# Tuning a minibinder against the BclA C-terminal domain

The binder covers a surface made mostly of loops, where arginines and a lysine lie alongside small polar residues, a valine, cysteines and two threonines on strands. This surface belongs to a BclA C-terminal domain-containing protein.

Target sequence: MIELLNPTPQTVAPGQGVVYSEEISSKCSAERHRAGSAQLTLVKPGRYLVGFSGNVAIPAGGVVGEVSLAIALDGEPITGSVMRATPAAVSEYFNVATQHYIDVPCGCCQTVTVQNTGVAAVQVDNPNLTAVRVCG

Starting minibinder, 67 residues: GPTVESVVAEAEAFIIEEADFTAKNNTKYLGHQLQDLKNMGFSAARLAELRERFKALLRKHVPDYHD

The predicted pose of the binder on its target:
Amino acid sequence: MIELLNPTPQTVAPGQGVVYSEEISSKCSAERHRAGSAQLTLVKPGRYLVGFSGNVAIPAGGVVGEVSLAIALDGEPITGSVMRATPAAVSEYFNVATQHYIDVPCGCCQTVTVQNTGVAAVQVDNPNLTAVRVCG
Amino acid sequence: GPTVESVVAEAEAFIIEEADFTAKNNTKYLGHQLQDLKNMGFSAARLAELRERFKALLRKHVPDYHD
């Protein structure tokens, strides 16, 4: 299992992924991440429960409107994982969260990101991405 | 931060450890590593060097790999 964190607020451009600076993991090596990366790579076959939560805001100097994130597999957003909020002002934070099952075939990997699926930059605070291998 | 040498070492260890990955699936993994490093700020020159080093690893360790 793995948990990815970033205690430093970040601005995520459209089409880009949320970045994590810290990792808490078991020693089983089924999940891989590099500090400073947006990518979580699942490298062992099986079913994973992937969960995300984070606080989202319109960055200072941004245009008030809807913010949108999604879990993406190999860079392709999963429609059922889309998280949306419409803050009333810049720098106003809302929590968003989702979870999704991901299957990894034998001899293959899946790369997981949490992608800004909106049209404007989003400020992200305290993101938390988890992956637990529930069935091998 | 990651360097060309540390990335190559990590990639080689992965390819050896995951011996059941085909050339196609190893290429997928390595391609995602290049995109990740690009997003983390690696220059075009460093990415081009990594691409060639990754091909060399595939030739060395992956029997079904073909240029």

All structures and binding changes here come from a model's assessment of each variant, not from measurement.

At the start, the binder's first helix pairs E10 with target R34 and E17 with target R32. Its second helix stretches from target G107 and C108, met by N25, to target R34 and S37, met by D36 and M40. Every mutation is in the binder, and each mutant is built on and compared with the best design so far.

## N25E

What happens when N25, in the second helix, becomes a glutamate?

Prediction: Binding is predicted to strengthen greatly. The asparagine's hydrogen bond to the backbone of target G107 goes, while glutamate still rests against G107 and C108. Binder Y29 now reaches target R32 and V43, and binder F21 trades target G107 and C109 for V43. This repacking may outweigh the loss of binder K28's salt bridge to target D74. N25E is carried forward.

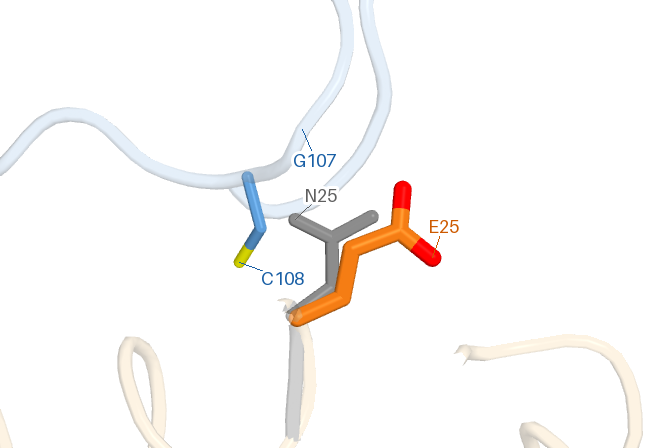
N25E beside target G107 and C108, the old binder laid onto the new pose, with the old side chain gray, the new one orange and target residues blue. Each close-up shows one of several predicted models, with close polar atoms joined by dashes; the text goes by what most predictions agree on, which may be fewer bonds.

## E18W and K28V

How does the binder fare with tryptophan at loop position 18 and valine at 28 in the second helix?

Prediction: It is a poorer predicted binder. W18 lies against target V43 and K44 but gives up a salt bridge to target R32. V28 cannot make lysine's hydrogen bond to the backbone of target C108. The new hydrophobic contact apparently fails to repay these polar losses.

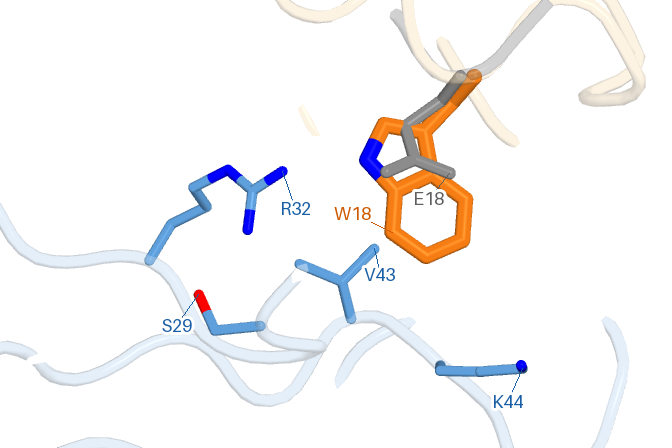
E18W with target S29, R32, V43 and K44.

## L37A

What does trimming L37, in the second helix, to alanine do?

Prediction: It is expected to reduce affinity. Leucine lies against target R34, which alanine hardly reaches. Arginine has a hydrocarbon stem as well as a charged tip, so losing nonpolar cover is a plausible cause, even though binder V7 now touches R34.

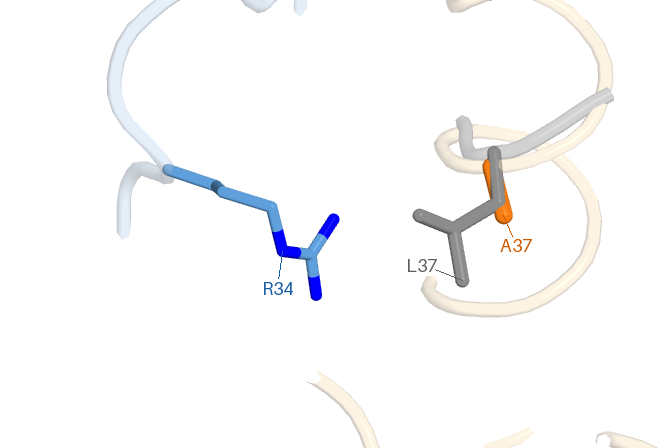
L37A beside target R34.

## E25R and R46Q

What if the charge at 25 is reversed while R46, in the third helix, becomes glutamine?

Prediction: This mutant is less likely to bind, by the model. R25 touches target G107 and C108 as glutamate does, and position 46 makes no lasting contact either way. The contacts leave this loss unexplained.

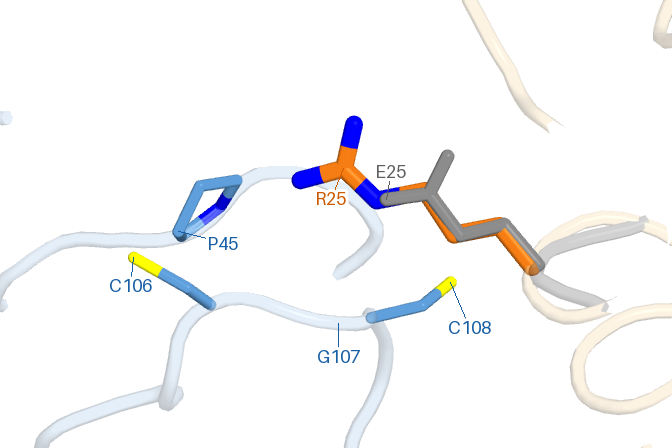
E25R with target P45, C106, G107 and C108.

## K28M and H32Q

Do methionine at 28 and glutamine at 32, a helical turn apart, make a difference?

Prediction: Expected affinity is about the same. M28 still touches target C108 but loses the hydrogen bond to its backbone, while Q32 adds one to the backbone of target C109. The two may offset each other. Neither is kept.

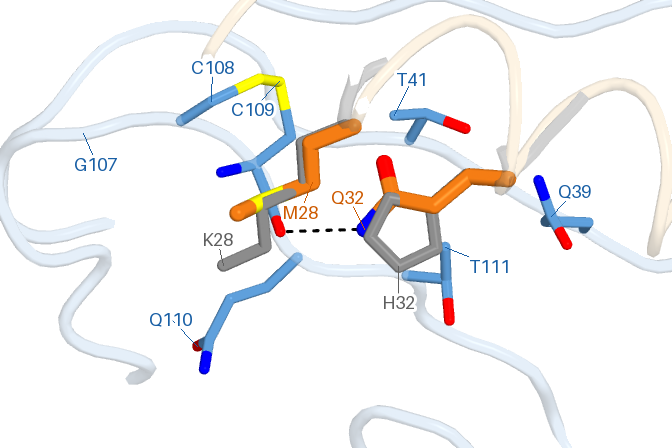
H32Q and K28M with target Q39, T41, C108, C109 and T111.

## F21S and M40W

What follows from shrinking loop residue F21 to serine and enlarging M40, in the second helix, to tryptophan?

Prediction: The result is a large predicted loss. Beforehand, F21 covers target V43 and C108, and M40 fits against target R34, G36 and S37. The mutant cannot be placed reliably, so its contacts are unknown. Lost packing at 21 or crowding at 40 could be responsible.

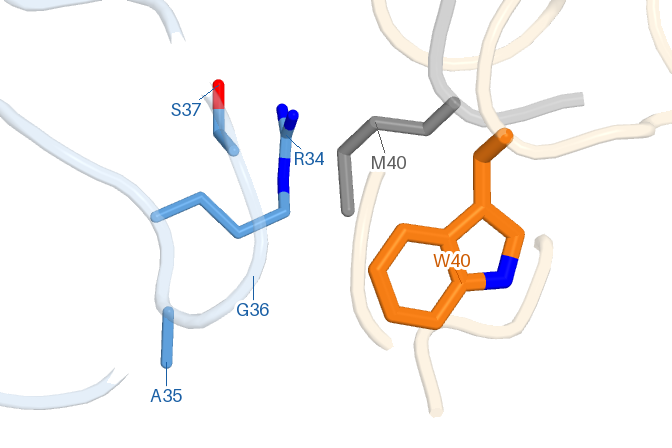
M40W with target R34, A35, G36 and S37.

## E18D and D36R

How does a shorter acid at 18 combine with arginine at 36 in the second helix?

Prediction: The pair is predicted to weaken binding. R36 bonds to target Q39 but lacks aspartate's salt bridge to target R34 and hydrogen bond to S37. The binder shifts, D18 takes its salt bridge from target R32 to R34, and binder E10 and E17 lose theirs. A positive charge probably suits the neighborhood of R34 poorly.

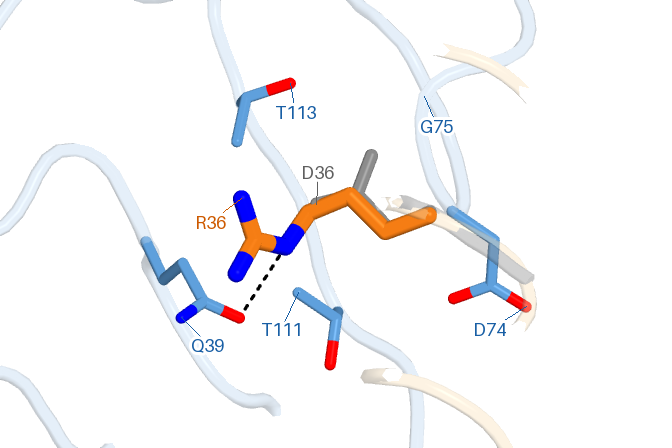
D36R with target Q39, D74, G75, T111 and T113, the old binder laid onto the new pose.

## E18D and L37K

And if E18D comes with lysine at 37?

Prediction: Affinity is expected to fall sharply. D18 keeps the salt bridge to target R32, but K37 leaves target R34 and only grazes Q39. The binder shifts, and its P2 and E10 also lose R34. Repulsion between lysine and arginine could contribute, though neither mutation is tested alone.

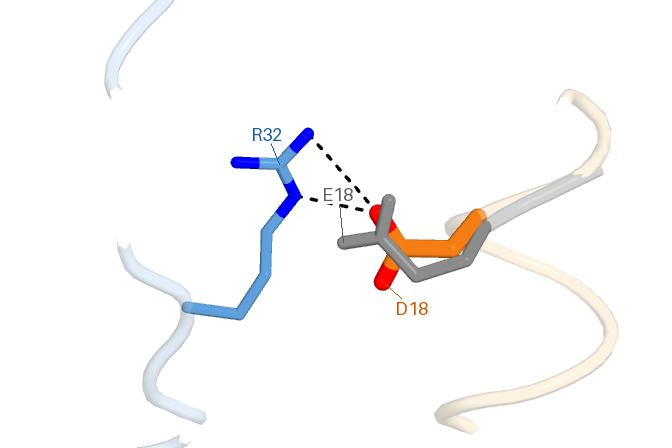
E18D beside target R32, the old binder laid onto the new pose.

## D36E

What does lengthening the acid at 36 by one carbon do?

Prediction: The mutant is far less likely to bind, by the model. Glutamate keeps the salt bridge to target R34 and the hydrogen bond to S37. However, binder H32 loses its backbone hydrogen bond to target Q39, and binder Q33 its bond to target T41. Although other bonds form, the extra length seems to disturb how the helix sits.

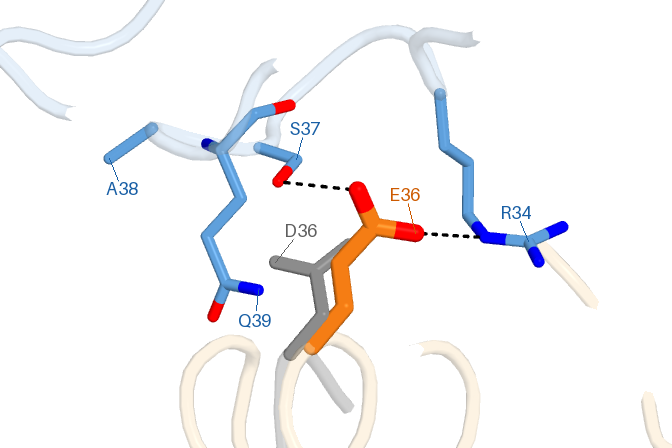
D36E with target R34, S37, A38 and Q39.

## H32F and K38R

How does the second helix take phenylalanine at 32 together with arginine at 38?

Prediction: Modelled binding is essentially unchanged. F32 retains histidine's backbone hydrogen bond to target Q39 and its contact with T111, and also reaches target D74 and C109. Position 38 has no steady partner before or after. The pair is not adopted.

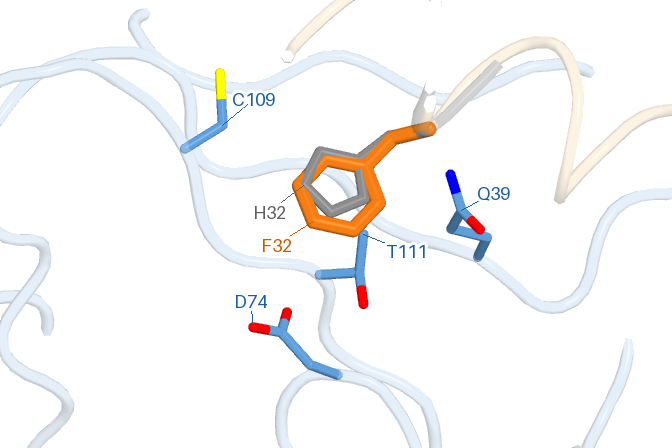
H32F with target Q39, D74, C109 and T111.

## H32F

What does H32F do by itself?

Prediction: It is predicted to weaken binding greatly. F32 keeps the backbone bond and lies against target Q39, D74 and T111. Binder Y29, however, loses target R32 and V43, and binder Q33 loses target T41, which may outweigh new contacts by binder F21 and K28. The contacts do not explain why adding K38R changes the outcome.

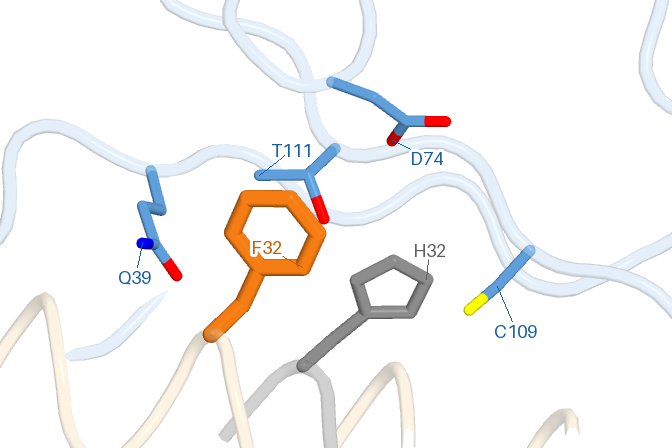
H32F beside target Q39, D74, C109 and T111.

## K28V and H32F

What if H32F is paired with valine at 28?

Prediction: There is no clear predicted gain or loss. V28 gives up the hydrogen bond to target C108 and only brushes that loop, while F32 meets target D74, C109 and T111. The effect of phenylalanine here appears to depend on the rest of the helix. The best design so far still carries only N25E.

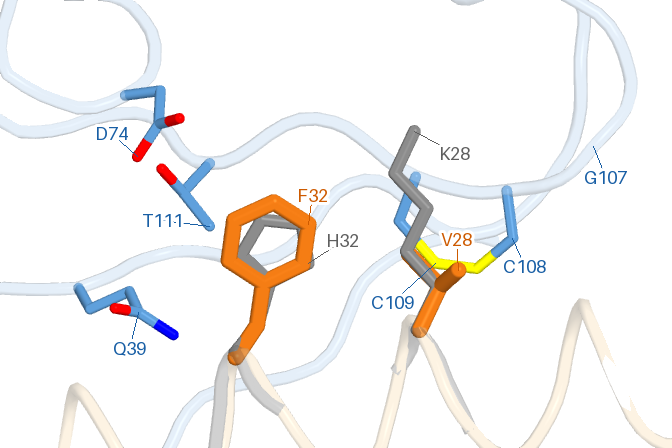
H32F and K28V with target Q39, D74, G107, C108, C109 and T111.

## D36S and M40S

What comes of placing serines at both 36 and 40?

Prediction: This is a much poorer predicted binder. Both positions lose target R34 and S37: S36 just grazes target Q39, and S40 has no stable contact. Binder H32 also loses its backbone bond to Q39. Serine is probably too short to reach the loop, and has no charge to offer R34.

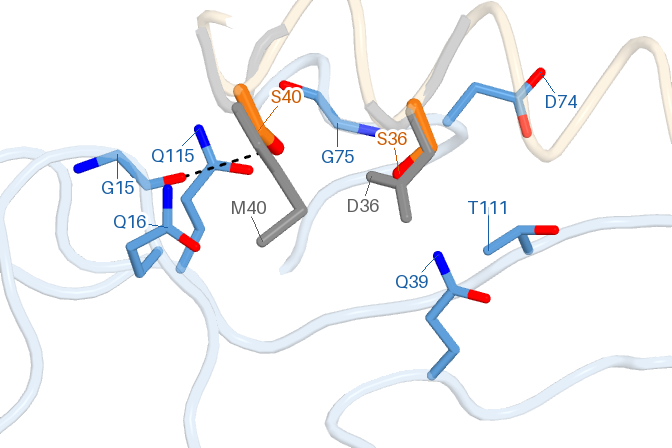
D36S and M40S with target residues including Q39, D74 and T111, the old binder laid onto the new pose.

## Q33S and D36N

How do serine at 33 and asparagine at 36, both in the second helix, perform?

Prediction: They are expected to reduce affinity steeply. Q33's hydrogen bonds to target R34 and T41 go, as do D36's links to target R34 and S37. Both new residues bond to target Q39 instead, and the binder shifts. Asparagine has aspartate's size without its charge, suggesting that charge matters, although Q33S may share the blame.

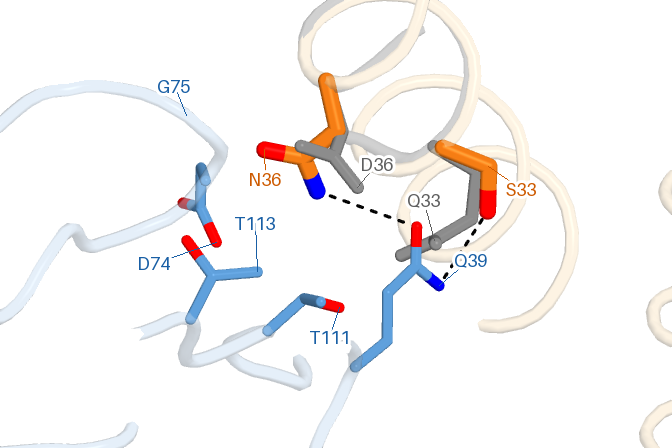
D36N and Q33S with target Q39, D74, G75, T111 and T113, the old binder laid onto the new pose.

## Y29F

What is the effect of removing the hydroxyl from Y29 in the second helix?

Prediction: Computed binding stays about level. Phenylalanine covers the same target residues, R32, T41, V43 and C109, so the ring seems to do most of the work. Binder Q33 loses its bond to T41, which suggests that this bond alone is not decisive. Tyrosine stays.

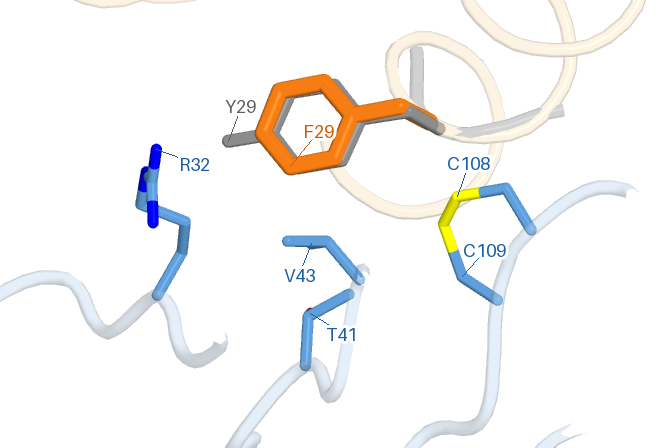
Y29F with target R32, T41, V43, C108 and C109.

## F21M and H32L

What happens with methionine at loop position 21 and leucine at 32?

Prediction: The pair is expected to enhance affinity. M21 preserves contact with target V43 and C108. L32 keeps the backbone bond to target Q39 and the contact with T111, and adds target C109. Leucine favors helices and may fit this patch more snugly, but the gain cannot be assigned to either mutation. Both join N25E in the best design so far.

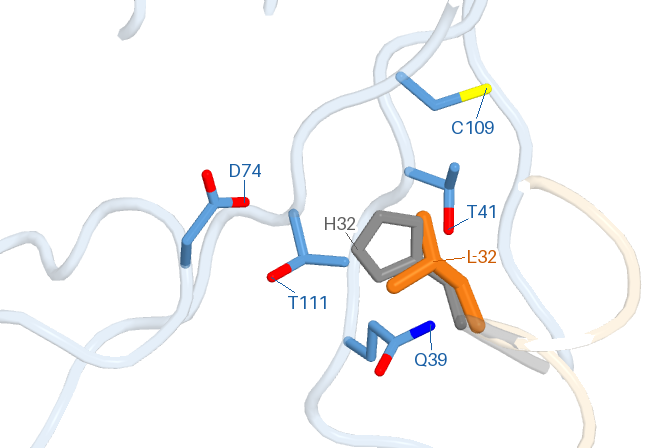
H32L with target Q39, T41, D74, C109 and T111.

## F14E and M40L

How does this design respond to glutamate at 14, in the first helix, and leucine at 40?

Prediction: It suffers a large predicted loss. F14's packing against target R32 and V43 gives way to a salt bridge with R32, while binder E17 loses its own bridge to that arginine. L40 keeps methionine's partners. The missing ring is the more visible cause, though leucine's different shape could also matter.

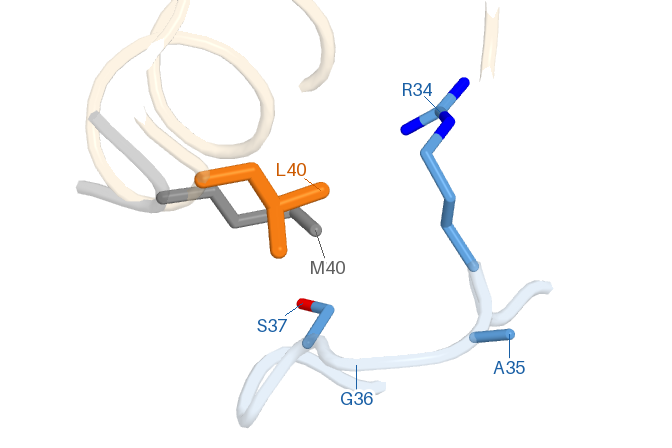
M40L with target R34, A35, G36 and S37.

## E10N and L37A

What results from asparagine at 10, in the first helix, with alanine at 37?

Prediction: Binding is predicted to become much weaker. N10 touches target R34 but cannot form glutamate's salt bridge, and both A37 and binder P2 lose contact with that arginine. Removing a charge partner and nonpolar cover together probably explains the drop, in line with L37A alone. Neither mutation is kept.

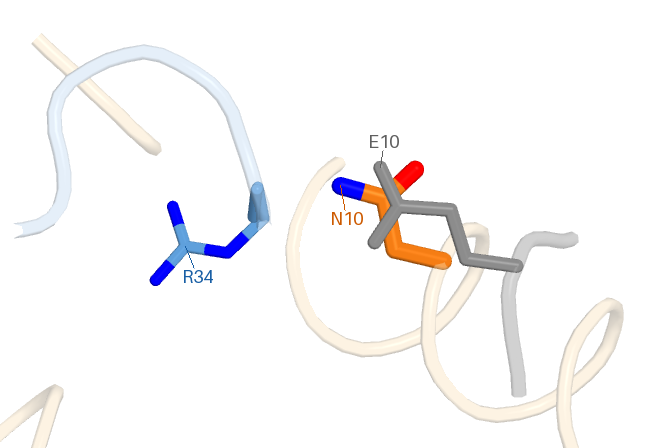
E10N beside target R34.

## The resulting design

The best design overall carries F21M, N25E and H32L. It is a far better predicted binder than the start, and its interface is modelled with confidence.

Final sequence: GPTVESVVAEAEAFIIEEADMTAKENTKYLGLQLQDLKNMGFSAARLAELRERFKALLRKHVPDYHD

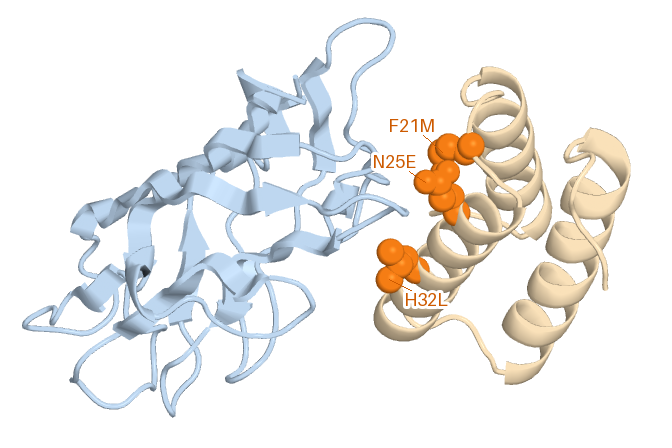
The whole final complex, with the target pale blue, the binder pale orange and the side chains that differ from the start as orange spheres.

## What this target wants from a binder

The predictions favor surrounding the target's arginines with both acids and nonpolar side chains. Target R34 takes salt bridges from binder E10 and D36, a hydrogen bond from Q33, and packing from P2, L37 and M40. Target R32 pairs with binder E17 and E18 and lies against the rings of F14 and Y29. Aspartate looks especially important at 36: every mutant replacing it is a predicted loss, even with glutamate.

Around target V43 and the G107 to C109 loop, the predictions favor glutamate at binder position 25, an aromatic ring at 29, and methionine at 21 together with leucine at 32. Binder K28 bonds to the loop's backbone but appears replaceable in some combinations.

They argue against shrinking L37 and against introducing phenylalanine alone at 32. With less certainty, since the mutations come in pairs, they also disfavor positive charges at 25, 36 or 37, polar replacements at 14, 21 or 40, and giving up the glutamates at 10 or 18.